# Mutating a minibinder against MepB

An arginine projecting from a strand of MepB, a protein from Actinomycetes, stood out in a site made largely of nonpolar residues. The starting design, a helical minibinder of 77 residues, met it with a salt bridge, a backbone hydrogen bond and a tyrosine side chain.

Target sequence: MTAADIQRVLSVMDALGVPRGELHPEADNGGYDAAACETPGGLVRFRSARVTPRKSGLFVAVWRRASDGGTEPFDVGDQRRLVVVAREGSDVGAFVFPSETLASRGVVSVDGVGGKRGFRVYPPWSAATSPQAAATQRWQCASFLPLTDDAPAPSSTQKLHAEC

Starting binder sequence: SDEEEEKELERKYGVPRKVNLEALKKLSPRIIALFAQAYKELFTPRLVKEIADFVKKNGPEVYEEYKYFFEKEAARQ

A model of the two together, with the target as the first chain:
């Protein structure tokens, strides 16, 4: 079952005429509503990030099954974009990360080097309680799209191209 | 050409490459502009122009805020 917030992003894509294949659940990371669809430019991967106790921001798992049966980070070439929806009460939005942005920040691997199996996202409404979290929030919010009309785009937004 | 590309995409995905005006009426012009910018590589110049025309008509202040983006991408070769 696909999360309602992911369906909302798909509805906006469809309304804008973005061609895509059907959304398919992924075998792994199901606790984060893992799914993907093809587009002419490549795969768009979706996740719902989760609030975790006693920590700011939200956590999301993004890993693939390795050929040896273990886990490994996704590669920069495995998707064109990673969409991470985030919701905390009435605050809702989606990060639309270009894969190259994820690579430059060490979230996905490049030629088998680097990458993570999960990471935290910090929407504009999250308190960044450390300098490291604040720096992370800044580059992530350049890719953030509010899903409400009341989103504070000027006060919370870096340019969408800031990290590219 | 854009026409040939659109026919191939329609054949592969079964979805015409055009703006759904009824669905766009349910979204704010600001959300529309933000998503168009975020997914800009997925739009042809013709589709960007359709989106821009909708935003210009229904949210002229938003159109002015994103005018450089809309004009640049609508003119892309």
């Amino acid at each position: 079952m696909t999360a309602a917030d992911i369906q909302r992003v798909l509805s906006v894509m469809d309304a804008l005429g973005v061609p895509r294949g059907e959304l398919h659940p992924e075998a792994d990371n199901g606790g984060y509503d893992a799914a993907a669809c093809e587009t002419p430019g490549g795969l768009v991967r979706f996740r719902s990030a989760r609030v975790t106790p006693r920590k700011s921001g939200l956590f999301v798992a993004v890993w693939r099954r390795a050929s040896d049966g273990g886990t490994e980070p996704f590669d920069v070439g495995d998707q064109r974009r990673l969409v991470v929806v985030a919701r905390e009460g009435s605050d809702v939005g989606a990060f639309v990360f270009p894969s190259e942005t994820l690579a430059s920040r060490g979230v996905v691997s490049v030629d088998g080097v680097g990458g993570k199996r999960g990471f935290r996202v910090y929407p504009p409404w999250s308190a960044a309680t450390s300098p490291q979290a604040a720096a992370t929030q800044r580059w992530q919010c350049a890719s953030f799209l509010p899903l409400t009309d009341d989103a504070p785009a000027p006060s919370s937004t870096q340019k969408l191209h800031a990290e590219c | 050409s854009d026409e040939e590309e659109e026919k191939e995409l329609e054949r592969k995905y079964g979805v015409p490459r055009k703006v759904n005006l009824e669905a766009l009426k349910k979204l704010s012009p600001r959300i529309i502009a933000l998503f168009a910018q975020a997914y800009k590589e997925l739009f042809t110049p013709r589709l960007v122009k359709e989106i821009a025309d909708f935003v210009k008509k229904n949210g002229p202040e938003v159109y002015e805020e994103y005018k450089y983006f809309f004009e640049k991408e609508a003119a892309r070769q």

Every structure and outcome here came from computational prediction, and none from experiment. Each round mutated the best design so far, called the template, and was compared with it.

## Round 1: Y13N

The Y13N variant was predicted to bind more weakly than the starting design. In the binder's first helix, Tyr13 had rested against target Arg20, Gly21, Thr39 and Pro40. Asparagine was probably too small to cover that surface, but the variant could not be placed reliably, so its contacts were unknown.

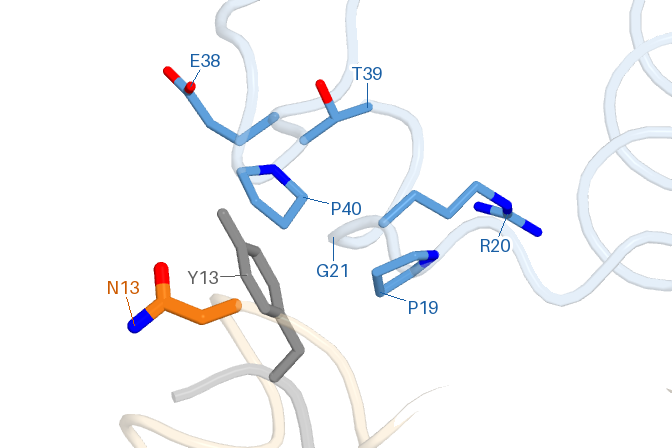
Y13N beside target Arg20, Gly21, Thr39 and Pro40, with the old side chain in gray, the new one in orange and target residues in blue. These views use one predicted model apiece and draw its polar contacts as dashes; the text goes by what most predictions agree on, which may be fewer bonds.

## Round 2: F43L

With F43L, the design was predicted to bind far more tightly, and it became the template. In this binder loop, leucine touched the same target residues as phenylalanine, Leu16 and Val18. Nearby, binder Leu42 gained contact with target Thr39, while binder Glu41 stopped packing against target Arg80. The smaller side chain may have let its neighbors settle better, although these modest shifts did not fully explain the gain.

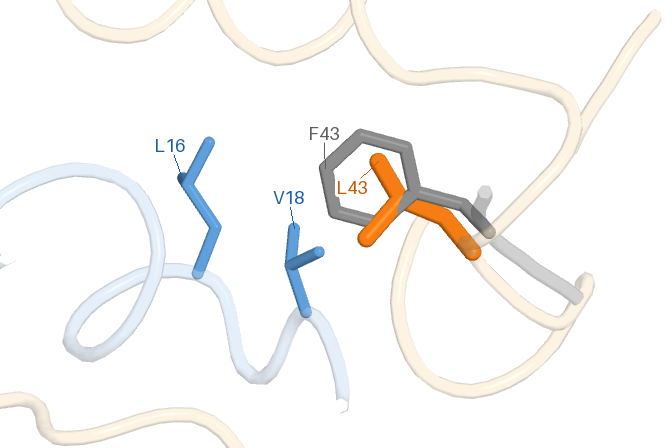
F43L next to target Leu16 and Val18.

## Round 3: L42H

L42H made predicted binding much weaker and was dropped. Leu42, in the binder's third helix, had lain against target Val18 and Thr39. Histidine formed hydrogen bonds to target Thr39 and Arg81 and touched Gly41, but left Val18. Polar groups must shed water to pair up, so the new bonds probably could not repay the lost hydrophobic contact.

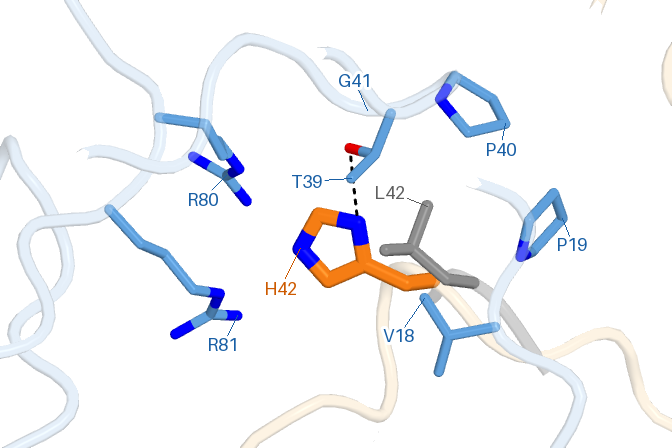
L42H among target Val18, Thr39, Gly41 and Arg81.

## Round 4: K26N

K26N left predicted binding essentially unchanged and was not kept. Neither lysine nor asparagine made a lasting target contact from this position in the binder's second helix, which likely explained the indifference.

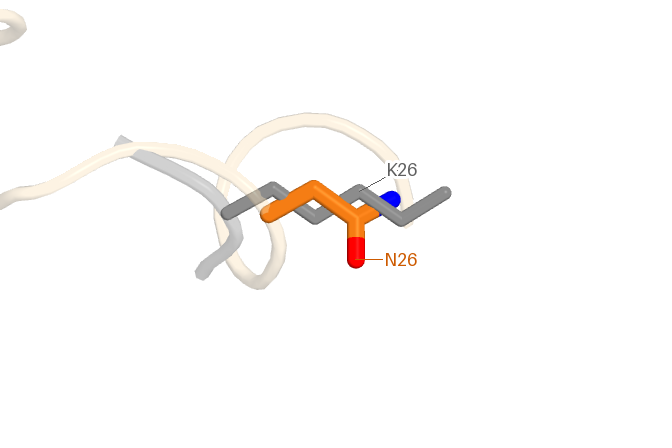
K26N, with no target residue near enough to be drawn.

## Round 5: L24A

The L24A variant was predicted to bind far more weakly, so the template stood. Leu24, also in the binder's second helix, had leaned on target Ala15, which alanine hardly reached. Binder Asn20 lost its packing against Ala15 too, and binder Leu43 lost target Leu16. Shortening the side chain apparently loosened the fit along this target helix, despite new contacts such as binder Ile32 with target Leu16.

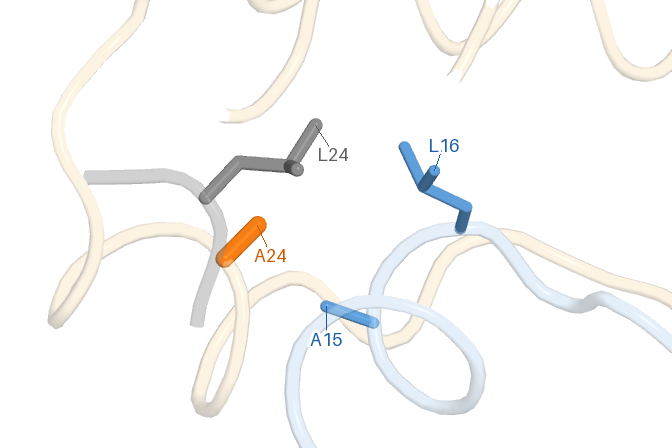
L24A beside target Ala15 and Leu16.

## Round 6: R17T/K72E

Weaker binding was predicted for R17T/K72E, and neither mutation was retained. Arg17, in a binder loop, had packed against target Pro19, whereas threonine only grazed target Gly17. Binder position 72 had no lasting target contact with either side chain. Losing the proline contact was the likelier cause, though an effect of the charge reversal could not be excluded.

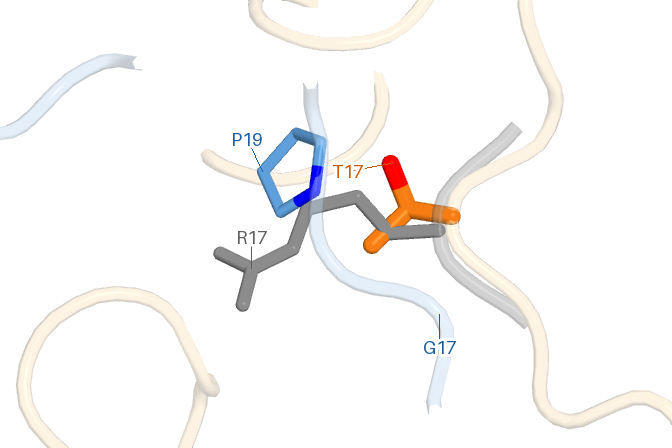
R17T near target Gly17 and Pro19.

## Round 7: A38E

A38E was predicted to bind more weakly and was set aside. The backbone of binder Ala38 had accepted a hydrogen bond from target Arg81, the site's prominent arginine. Glutamate kept that bond, added a salt bridge to Arg81 and touched target Val96 and Leu145. However, binder Tyr39 lost Val96, and binder Leu43 lost target Leu16. Crowding a charge against nonpolar residues may have cost more than the ion pair returned.

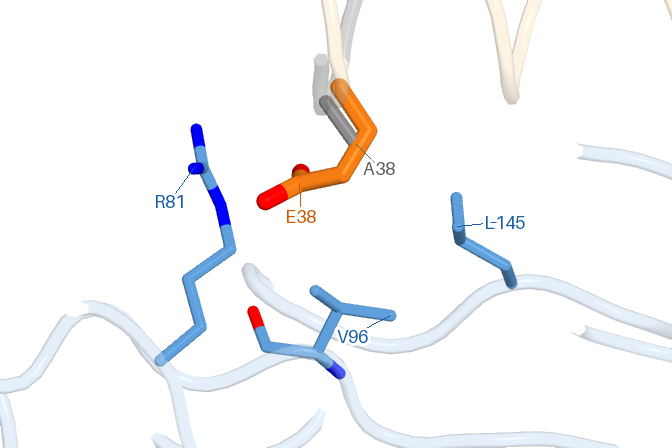
A38E with target Arg81, Val96 and Leu145.

## Round 8: R30V/F35M

The pair R30V/F35M sharply weakened predicted binding and was discarded. Binder Phe35 had spanned target Val12, Leu145 and Leu147, but methionine reached only the first two. Valine at binder position 30 packed against target Leu160, which arginine had merely brushed. The flexible methionine plausibly filled the hydrophobic patch less well than a broad ring, although neither mutation was tested alone.

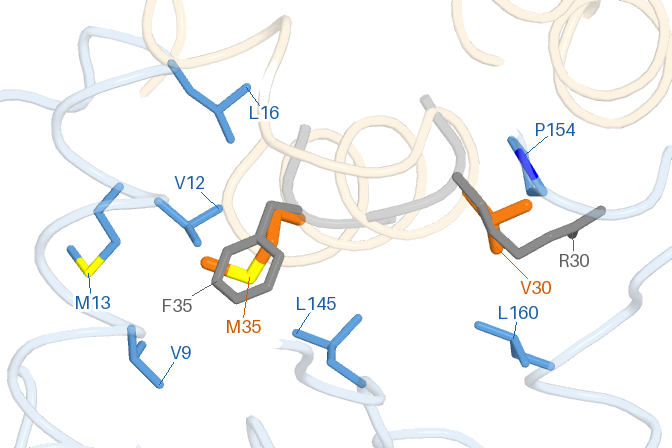
R30V/F35M with target residues including Val12, Leu145 and Leu160.

## Round 9: Y13M/L42T

Carrying Y13M/L42T, the design was predicted to bind far more weakly, and the template was unchanged. Methionine at binder position 13 still touched target Arg20, Thr39 and Pro40 and added Glu38, but lacked tyrosine's contact with Pro19 and its hydrogen bond to the Thr39 backbone. Threonine at binder position 42 only skimmed target Val18 and Thr39, where leucine had packed. Either loss could have contributed.

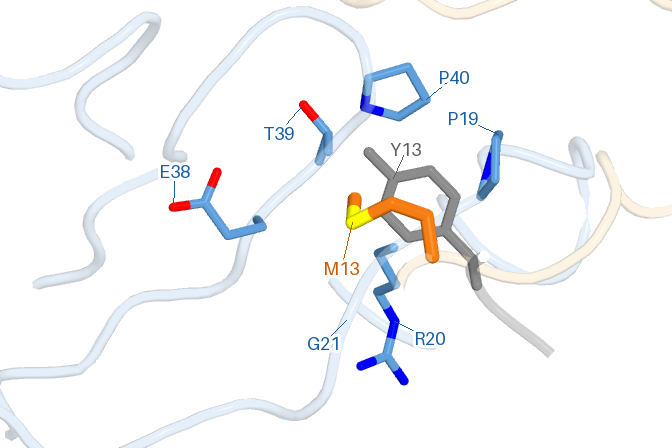
Y13M against target Pro19, Arg20, Glu38, Thr39 and Pro40.

## Round 10: I31K/L34F

Much weaker binding was predicted for I31K/L34F, which was not adopted. Binder Ile31 had made only glancing contact with target Pro146 and Thr148, while lysine lay against Leu145 and hydrogen-bonded to the Thr148 backbone. At binder position 34, phenylalanine kept target Leu145 but traded Pro146 for Ser143 and Phe144. A charge beside a leucine, or the bulkier ring, may have fitted poorly, but the contacts alone did not explain the decline.

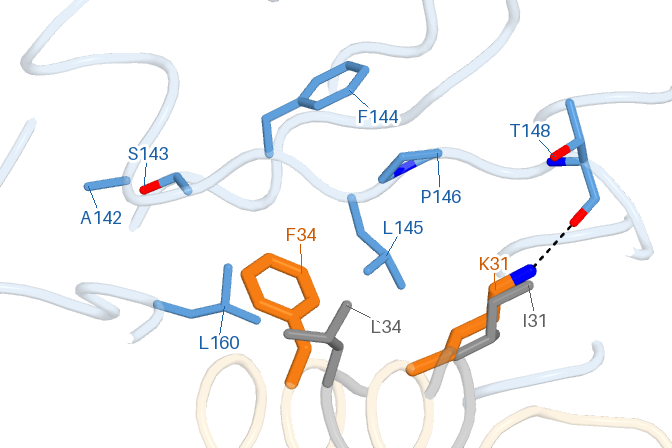
I31K/L34F along target Ser143, Phe144, Leu145, Pro146 and Thr148.

## Round 11: R17I/N20D

The R17I/N20D variant was predicted to bind more tightly, and both mutations joined F43L in the template. Binder Ile17 touched target Pro19 as arginine had, and binder Asp20 preserved asparagine's packing and backbone-to-backbone hydrogen bond with target Ala15. These unchanged contacts offered no explanation. Isoleucine may have suited the nonpolar proline ring, or the more negative charge the site's arginines, but neither mutation could be credited separately.

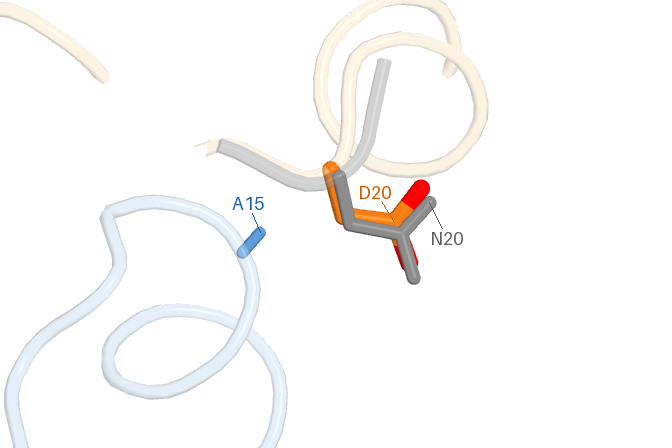
N20D beside target Ala15.

## Round 12: F35I/L47P

F35I/L47P was predicted to bind far more weakly than the new template and was dropped. Isoleucine at binder position 35 kept target Val12 and Leu145 and gained Leu16, but lost Val9 and Leu147. In the binder's fourth helix, Leu47 had covered target Gly17, whereas proline only brushed Leu16. The binder also shifted, and its Leu34 and Tyr39 lost target Pro146 and Arg81, respectively. Removing the aromatic ring and placing proline in a helix were both plausible causes.

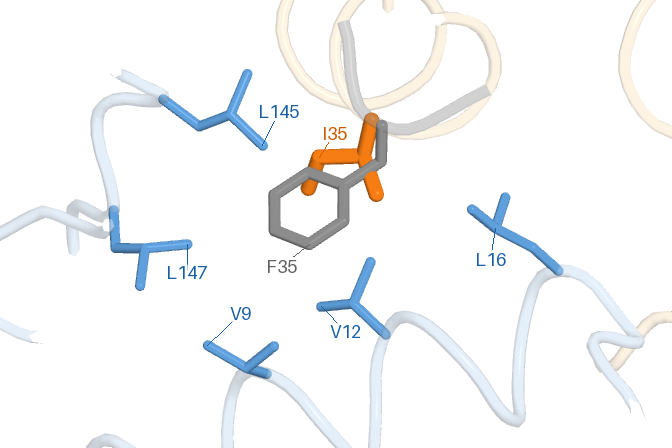
F35I among target Val9, Val12, Leu16, Leu145 and Leu147.

## Round 13: D20I/A36K

With D20I/A36K, predicted binding was much weaker, and the template stayed. Binder Asp20 had met target Ala15 through packing and a backbone hydrogen bond, while binder Ala36 had just reached target Leu16. No reliable placement emerged for the variant. Isoleucine might have disturbed the loop, or lysine might have lacked room near Leu16, but both ideas remained conjecture.

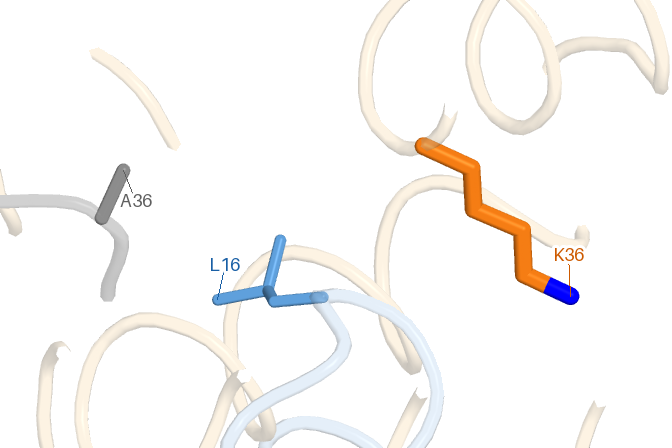
A36K near target Leu16, with the variant superimposed on the template's pose.

## Round 14: Y13N

Tried again on the current template, Y13N was predicted to bind far more weakly and was rejected. Binder Tyr13 had bridged two target segments, Pro19 to Gly21 and Thr39 to Pro40, and asparagine held on to neither. This supported the inference from round 1 that a large side chain was needed to cover this surface.

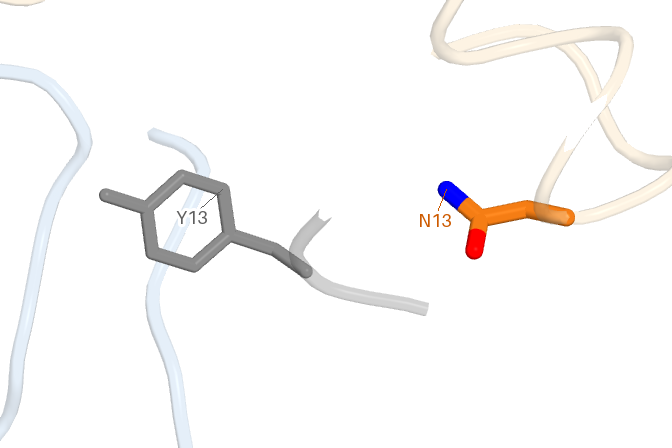
Y13N, with the old binder superimposed on the new pose and no target residue close enough to be drawn.

## Round 15: I31T

Far tighter binding was predicted for I31T, which was carried forward. Binder Ile31 had packed against target Leu147, whereas threonine hydrogen-bonded to the backbone of target Pro146. Binder Tyr39 and Leu43 also gained contact with target Val18. Threonine is branched like isoleucine but smaller, and its hydroxyl probably satisfied a backbone group at the rim of the hydrophobic patch without bringing a charge, as lysine had in round 10.

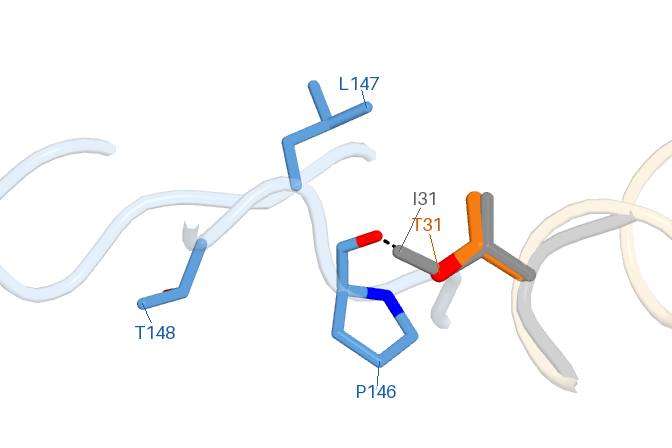
I31T beside target Pro146, Leu147 and Thr148.

## Round 16: Y39F/E41D

The Y39F/E41D variant was predicted to bind more weakly and was not kept. Without the hydroxyl, binder residue 39 retained target Met13 and Val96 but lost Val18 and Arg81. Aspartate at binder position 41 preserved the salt bridges to target Arg80 and Arg81. Farther off, binder Thr31 lost its hydrogen bond to target Pro146, suggesting that one or both mutations had altered how the third helix sat.

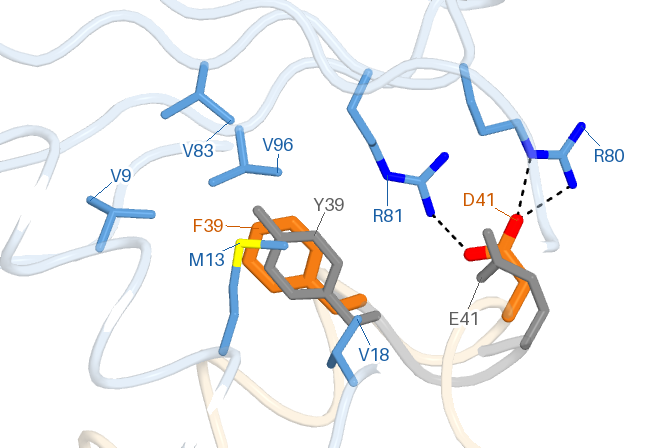
Y39F/E41D with target Met13, Val18, Arg80, Arg81 and Val96.

## The final design

The best design came from round 15. It carried R17I/N20D/I31T/F43L and was predicted to bind far more tightly than the start.

Final binder sequence: SDEEEEKELERKYGVPIKVDLEALKKLSPRTIALFAQAYKELLTPRLVKEIADFVKKNGPEVYEEYKYFFEKEAARQ

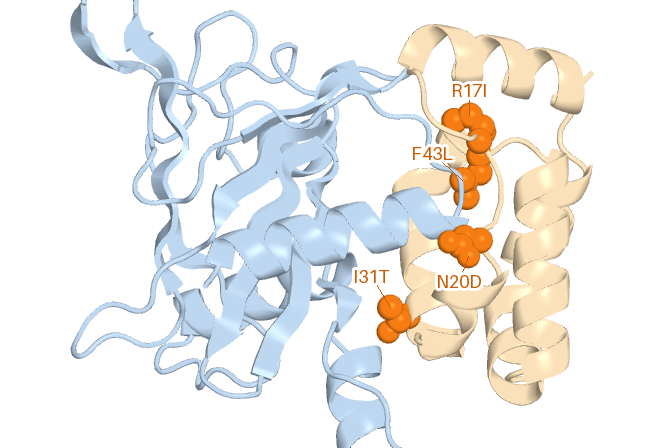
The final complex, with the target in pale blue, the binder in pale orange and side chains that differ from the start as orange spheres.

## What MepB wanted from a binder

The predictions favored aromatic anchors on the binder: Tyr13 across target Pro19 and Pro40, Phe35 on target Val12, Leu145 and Leu147, and Tyr39 between target Met13 and Arg81. The evidence for the last two came only from paired mutations. Leucine suited binder positions 24, 42 and 43, facing the target stretch from Ala15 to Val18, and outperformed phenylalanine at 43. Binder Ile17 and Asp20 were favored as a pair.

Polar groups were favored selectively. A small hydroxyl side chain at binder position 31 suited the target backbone at Pro146, and the best design kept binder Glu41 opposite target Arg80 and Arg81. The predictions argued against shrinking binder Tyr13 or Leu24, making position 42 polar or placing glutamate at 38. Where a new hydrogen bond or salt bridge came at the expense of packing on target Val18 or Val96, predicted binding was weaker.